Fitting a minibinder to a DjlA N-terminal domain protein

This site poses a problem of mixed chemistry. Nonpolar side chains sit close to charges and polar groups, so a binder has to cover the former without stripping water from the latter and leaving them unpartnered. Our target is a bacterial co-chaperone DjlA N-terminal domain-containing protein, possibly just one domain of it.

Here is the target: MTDIQFSTDDEIDNAIRAVLCAAFCAEDAEELRRVVRLRLPSAPTPVQIVDAVCAELRWRGRLEFEEQRRLQAAQVLAAFFDLPTSEREAISLMGAV

And here is our starting binder, 63 residues long: SRALAEVENFVDFILSQVKPDSSPRKIDAAIFFTQQNIEYYRGDEEARRLAEELLERLRRLRQ

Computed backbone of the complex, before any changes:
């Protein structure tokens, strides 16, 4: 198993914040972070984090431009967490159809 | 404004991740994302200026 996982609470929180703040530009990022955390397992992968953010925003009727936002999220996570190319592509596939 | 709140959250995130001893690659990525924010919020002067202030700080770290 070589999947990248976020294992500490700080890593998970930073990854969620990165997606919410830098890719989805959410004004209520702290509230959303706490709720998104509830959608995630104890050691989420980058794809799981992005999927959880999208699921929460979709449920709230706030998910727009999903393909663009997923691409941005992949770039943000790659920049701050050194993701391999395969993970970047996996994150963006939901928006590509 | 909503735009200002969004940029404030972005700025807080970047400043939590980028330190003077961060790698040049990480600082350059932060610069790139900040430039995108400046363009995205060009219709909100207050939000844009906050992002421009961040950009200036990041460029100083790069010197």
């Amino acid at each position: 198993m070589t999947d990248i996982q976020f294992s500490t609470d700080d890593e998970i929180d930073n990854a969620i914040r990165a997606v919410l703040c830098a890719a989805f530009c959410a004004e209520d990022a702290e509230e959303l972070r706490r709720v998104v955390r509830l959608r995630l397992p104890s050691a989420p992968t980058p794809v799981q984090i992005v999927d959880a953010v999208c699921a929460e925003l979709r449920w709230r009727g706030r998910l727009e431009f999903e393909e663009q936002r997923r691409l941005q999220a992949a770039q943000v996570l790659a920049a701050f967490f050194d993701l391999p190319t395969s993970e970047r592509e996996a994150i963006s596939l939901m928006g590509a159809v | 404004s909503r735009a200002l709140a969004e940029v404030e959250n972005f700025v807080d995130f970047i400043l939590s991740q980028v330190k003077p001893d961060s790698s040049p690659r990480k600082i350059d990525a932060a610069i790139f994302f900040t430039q995108q924010n400046i363009e995205y919020y060009r219709g909100d002067e207050e939000a844009r200026r906050l992002a421009e202030e961040l950009l200036e700080r990041l460029r100083r770290l790069r010197q």

Every structure and outcome we discuss is computed, not measured. At the outset, the model cannot place this binder reliably on the target. A script chooses edits to the binder, and we compare each candidate with the parent sequence, meaning the best design so far.

1. We first evaluate Q36Y, which hurts predicted binding. An aromatic ring replaces an amide on binder helix 2, but neither version docks reliably, so contacts offer no explanation. We keep the starting sequence.

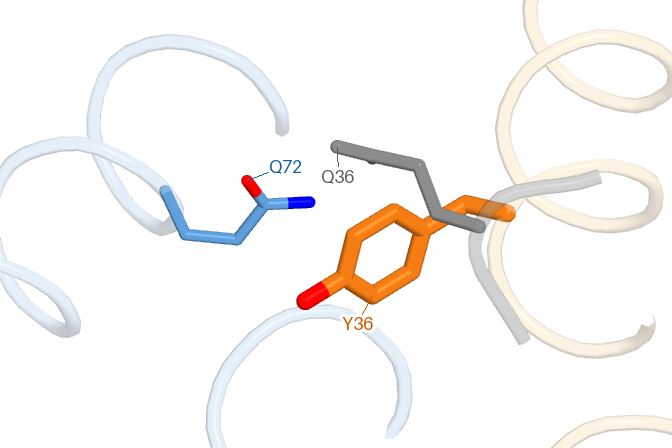
Q36Y with target Q72, with the old side chain gray, the new one orange and target residues blue, as in all close-ups. Each close-up shows one of several predicted models, with close polar atoms joined by dashes; some don't hold up in repeat predictions, and the text doesn't count them.

2. With F10W+I14F+K26L+A29P in place, modelled binding is weaker than for the parent sequence. Helix 1 gains larger aromatics, while helix 2 loses a charge and gains a proline. Proline can disrupt a helix, but with the docking still unresolved, we cannot single it out.

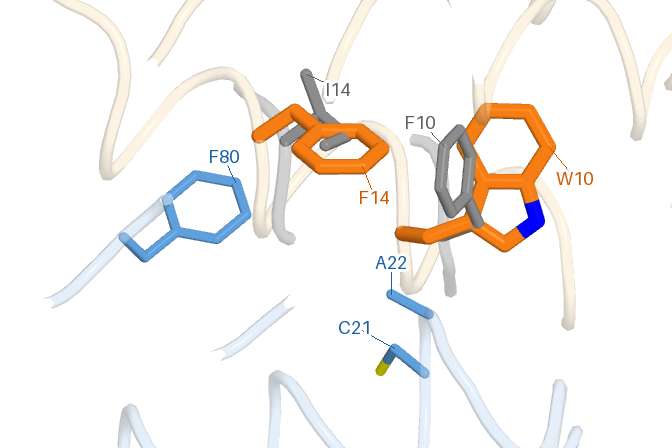
F10W+I14F with target C21, A22 and F80.

3. The model says N9R weakens the interface. A short, neutral amide on helix 1 becomes a long cation. Again there is no dependable placement to interpret, and we leave the edit behind.

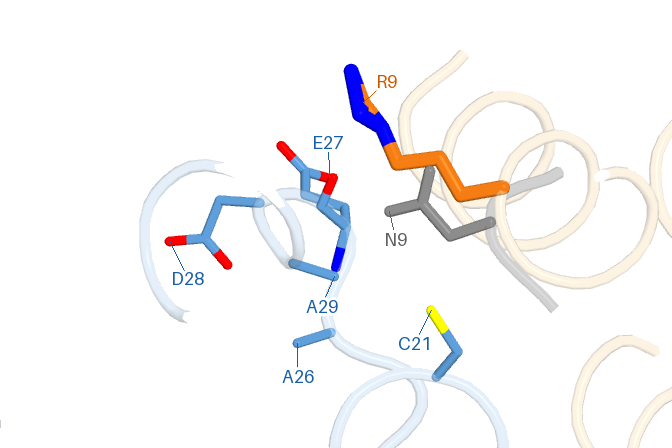
N9R with target C21, A26, E27, D28 and A29.

4. N37Q is expected to raise affinity greatly. The amide on helix 2 gains one methylene, and the binder now settles into a defined position, with Q37 grazing target C25. So light a touch hardly explains the gain, though glutamine's greater preference for helices may contribute. This becomes the parent sequence.

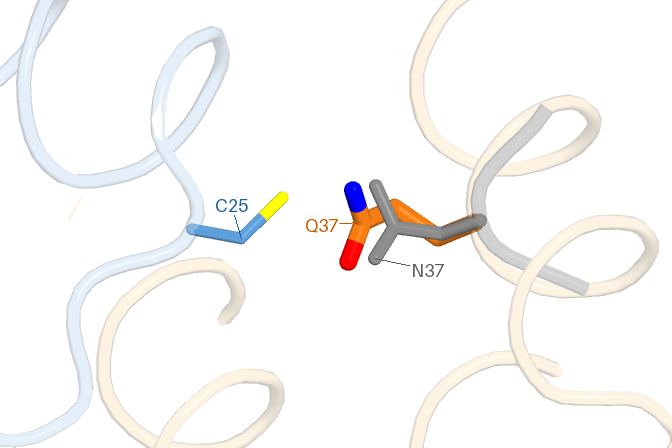
N37Q with target C25.

5. After E6Y+N9H+A30M+F33Q, the interface is plausibly far less stable. In the parent sequence, binder E6 rests against target C25 and E27, N9 hydrogen-bonds to the target loop, and A30 brushes target F80. Binder F33 covers target Q75, V76, A79 and F80. The candidate no longer docks reliably. Giving up that ring's nonpolar surface is a likely cost, but the edits share the blame.

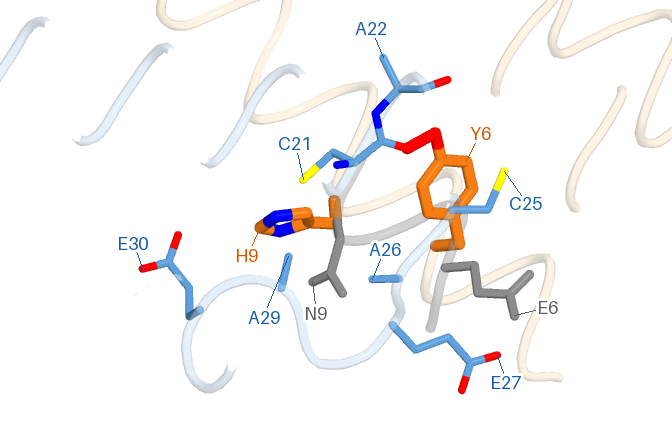
E6Y+N9H with target C21, A22, C25, A26, E27, A29 and E30.

6. We evaluate N9F alone, and it hurts predicted binding badly. Binder N9 hydrogen-bonds to the backbone of target A26 and E27 and nestles against target A29. A phenyl ring cannot make those bonds, and the defined placement disappears. Since arginine also fares poorly here, I infer that the loop suits a partner that is compact as well as polar.

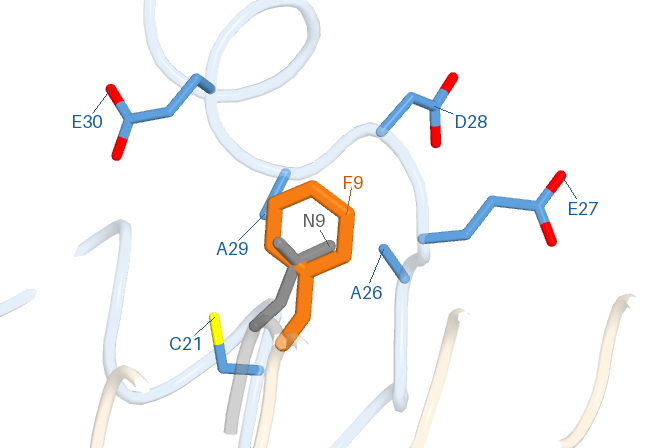
N9F with target C21, A26, E27, D28, A29 and E30.

7. With Y40R in place, modelled binding is much stronger. The tyrosine on helix 2 only skims target R69, whereas the arginine lies against target C25. That packing apparently outweighs both the nearby positive charge of R69 and the loss of a salt bridge between binder R25 and target D82. The parent sequence now carries N37Q+Y40R.

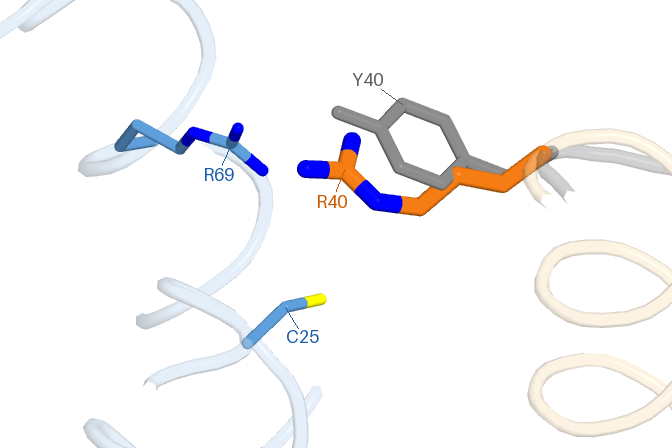
Y40R with target C25 and R69.

8. The model says E6R+A29I+F33Y+Q37E greatly weakens the interface. Binder E6 sits near target E27, so reversing its charge looks attractive on paper. But this candidate also enlarges binder A29 beside target A79, adds a hydroxyl to the F33 ring and puts a charge next to target C25. Reliable docking is lost, and we cannot separate the causes.

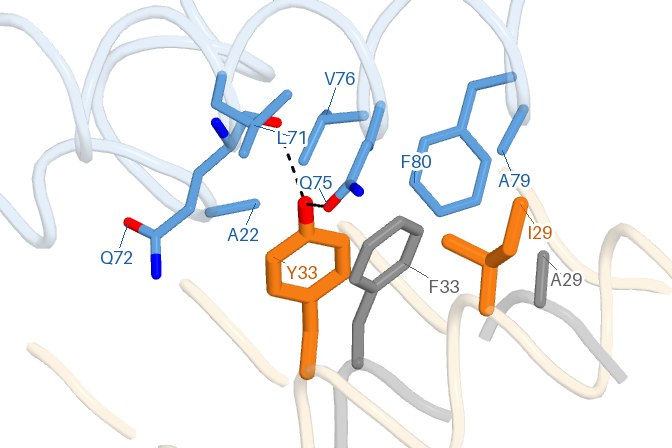
F33Y+A29I with target A22, L71, Q72, Q75, V76, A79 and F80.

9. E6K+F10M+S16V+A30S is expected to lower affinity sharply. These edits remove the binder F10 ring from target A22 and the S16 hydroxyl that hydrogen-bonds to target R17. They also reverse the charge facing target E27 and add a polar group beside target F80. The model can no longer place the binder, and no single edit can be blamed.

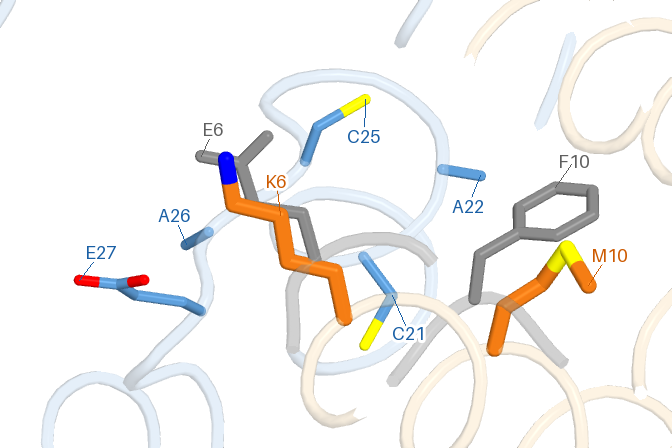
E6K+F10M with target C21, A22, C25, A26 and E27.

10. After A5R, the interface is plausibly as stable as before. Alanine and arginine both lean on target E27 from helix 1, and the new charge forms no salt bridge. Elsewhere, binder E6 is no longer close to that glutamate, and binder F13 slips off target A22. The parent sequence stays.

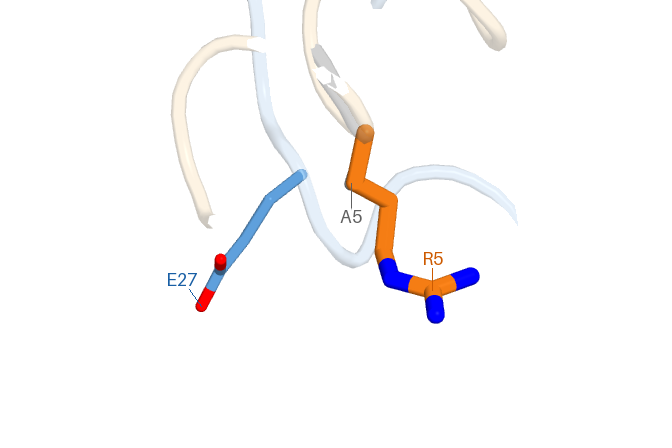
A5R with target E27.

11. We evaluate Q36F, which hurts predicted binding severely. The glutamine hydrogen-bonds to target Q72, while the ring finds no lasting partner. Binder R25 regains target D82, but N9 loses touch with target A29, and F13 with target A22. Together with the earlier tyrosine, this suggests that Q72 is better met by a flexible amide than by an aromatic.

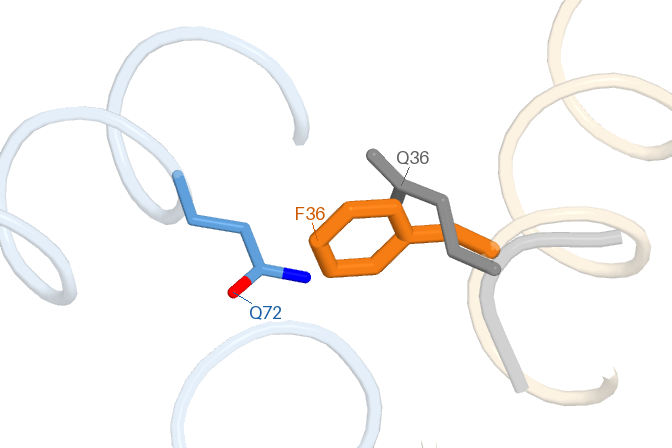
Q36F with target Q72.

12. With R2K+N9R+K26M+R40V in place, modelled binding is far weaker. Every edit alters a contact: binder R2's salt bridge to target E27, N9's bonds to the loop, K26's packing against target F80 and R40's against target C25. No dependable placement remains. N9R is suspect from its solo showing, though it is not isolated here.

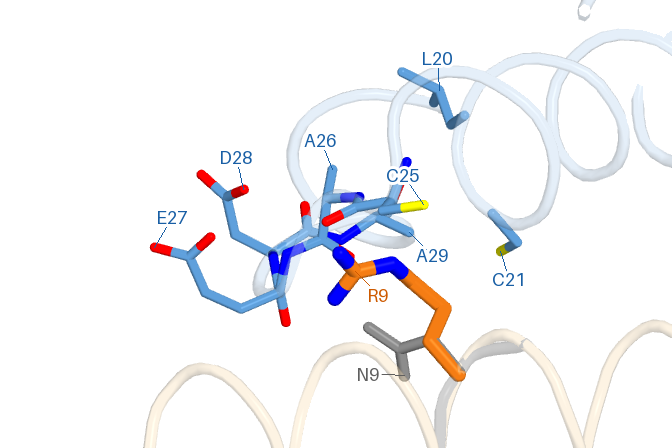
N9R, with the candidate laid onto the earlier design's pose, and target L20, C21, C25, A26, E27, D28 and A29.

13. The model says Q35R leaves the interface about as strong as before. Neither side chain at this helix 2 position keeps hold of the target, which probably explains the tolerance. Binder F13 again leaves target A22, so that particular contact seems dispensable. We keep the parent sequence.

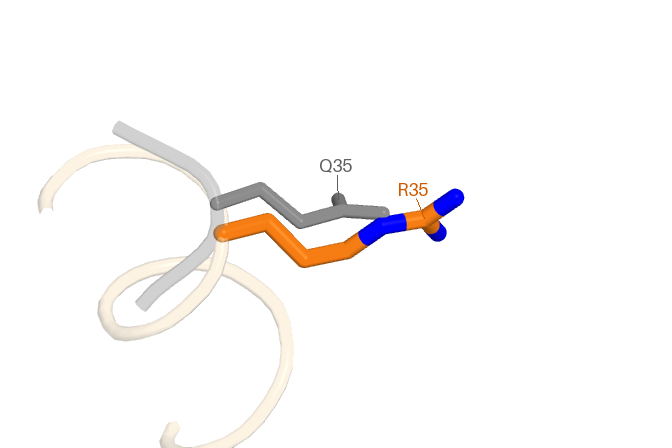
Q35R, with no target residue close enough to be drawn.

14. R2E+A5E+F10Y+I38Y is expected to lower affinity. Binder position 2 still touches target E27, but its salt bridge gives way to like charges side by side, the most evident liability. Binder E5 and Y10 keep their predecessors' contacts with target E27 and A22, position 38 stays out of contact, and F13 loses A22. Charge repulsion is a reasonable reading, although it is not tested alone.

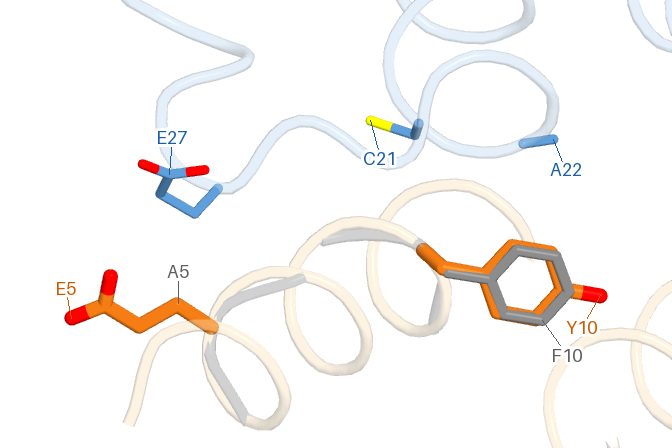
F10Y+A5E with target C21, A22 and E27.

15. After R40Q, the interface is plausibly much less stable. Glutamine removes the like charge near target R69, and binder R25 recovers its bridge to target D82, yet the shorter side chain only grazes target C25. Helix 1 loosens too, with A5, N9 and F13 losing target E27, A29 and A22, respectively. Arginine's long, flexible reach seems to supply packing that neither glutamine nor tyrosine matches.

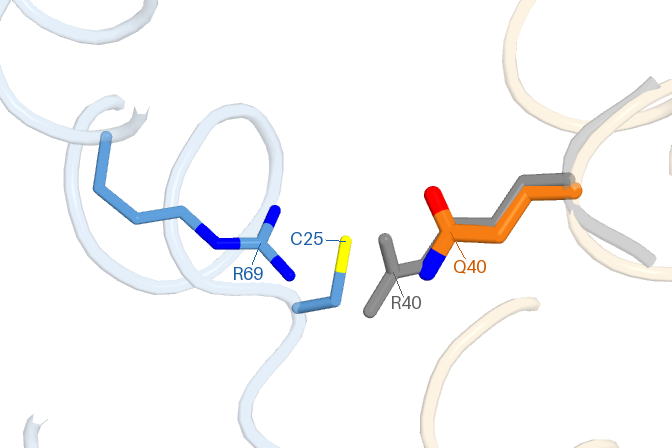
R40Q with target C25 and R69.

16. We evaluate Y41F, which hurts predicted binding greatly. Removing just a hydroxyl from this helix 2 residue ends its faint contact with target C25. The contacts do not account for so large a drop, and we keep the tyrosine.

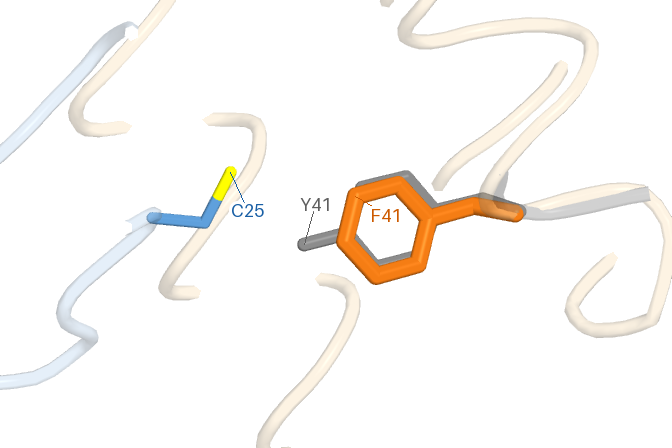
Y41F with target C25.

17. With F13I in place, modelled binding is much weaker. The phenylalanine on helix 1 spans target R17, A18, C21, A22 and F80, and with isoleucine the binder has no settled position. Both are hydrophobic, so shape probably matters: a broad, flat ring can cover a patch that a shorter, branched side chain cannot.

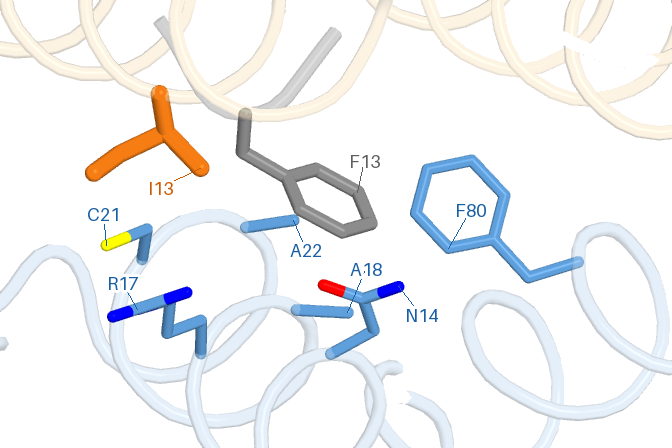
F13I with target N14, R17, A18, C21, A22 and F80.

18. The model says E8R+K26R+A30G+Q35R strengthens the interface. Binder R26 keeps lysine's packing against target F80 and adds a hydrogen bond to its backbone. Binder G30, like the alanine, only brushes F80, while binder A29 now rests against it. Positions 8 and 35 make no lasting target contact, and Q35R alone is neutral. A closer fit around F80 is the natural inference, but credit belongs to the set, and we carry it all forward.

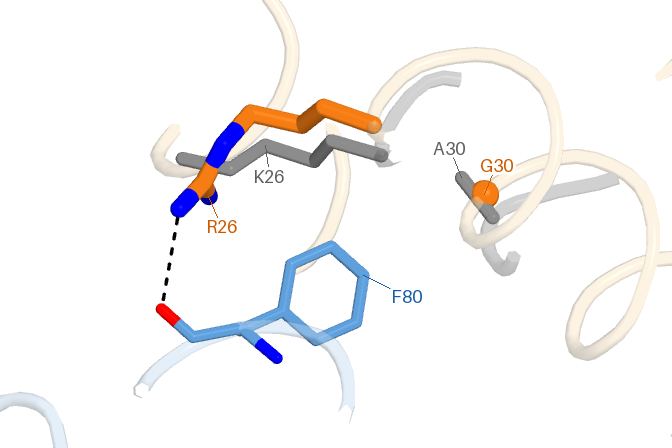
K26R+A30G with target F80.

That candidate is our best overall, carrying E8R+K26R+A30G+Q35R+N37Q+Y40R. It docks with confidence and is predicted to bind far better than the starting design.

Here is its sequence: SRALAEVRNFVDFILSQVKPDSSPRRIDAGIFFTRQQIERYRGDEEARRLAEELLERLRRLRQ

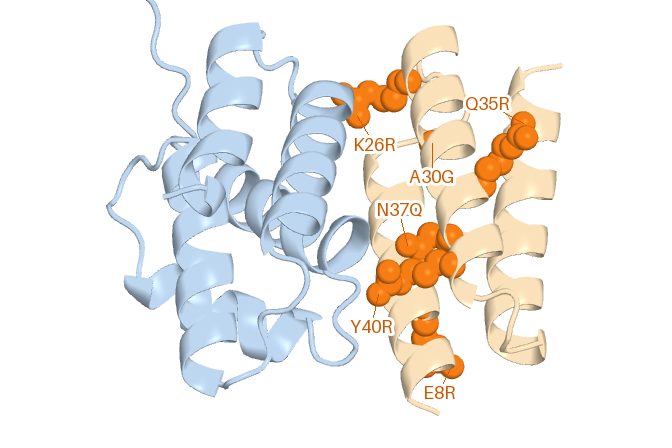
The final complex, with the target pale blue, the binder pale orange and side chains that differ from the start as orange spheres.

So what does this target want? The predictions favor aromatic cover for its helical surface, with binder F13 across target R17, A18, C21, A22, V76 and F80, and binder F33 over target Q75, V76, A79 and F80. Only F13 is tested alone. Binder F10 covers target A22, while I14, Q17, R26 and A29 gather around target F80.

Around that core, they favor polar side chains of the proper reach: a compact asparagine at binder position 9 for the loop backbone, glutamine at 36 for target Q72, and arginine at 40 against target C25. Binder Q37 and Y41 are also strongly preferred, for reasons the contacts leave open. In the final model, binder R2 and R25 form salt bridges with target E27 and D82, and R26 bonds to the backbone of target F80. Binder positions 5 and 35 tolerate arginine.

The predictions argue against bulky replacements at binder position 9, aromatics at 36, isoleucine at 13, glutamine at 40 and, more tentatively, an acid at 2. They also caution against judging by charge alone: the favored design keeps binder E6 near target E27 and binder R40 near target R69, and candidates that regain the D82 salt bridge while giving up packing or a hydrogen bond fare far worse.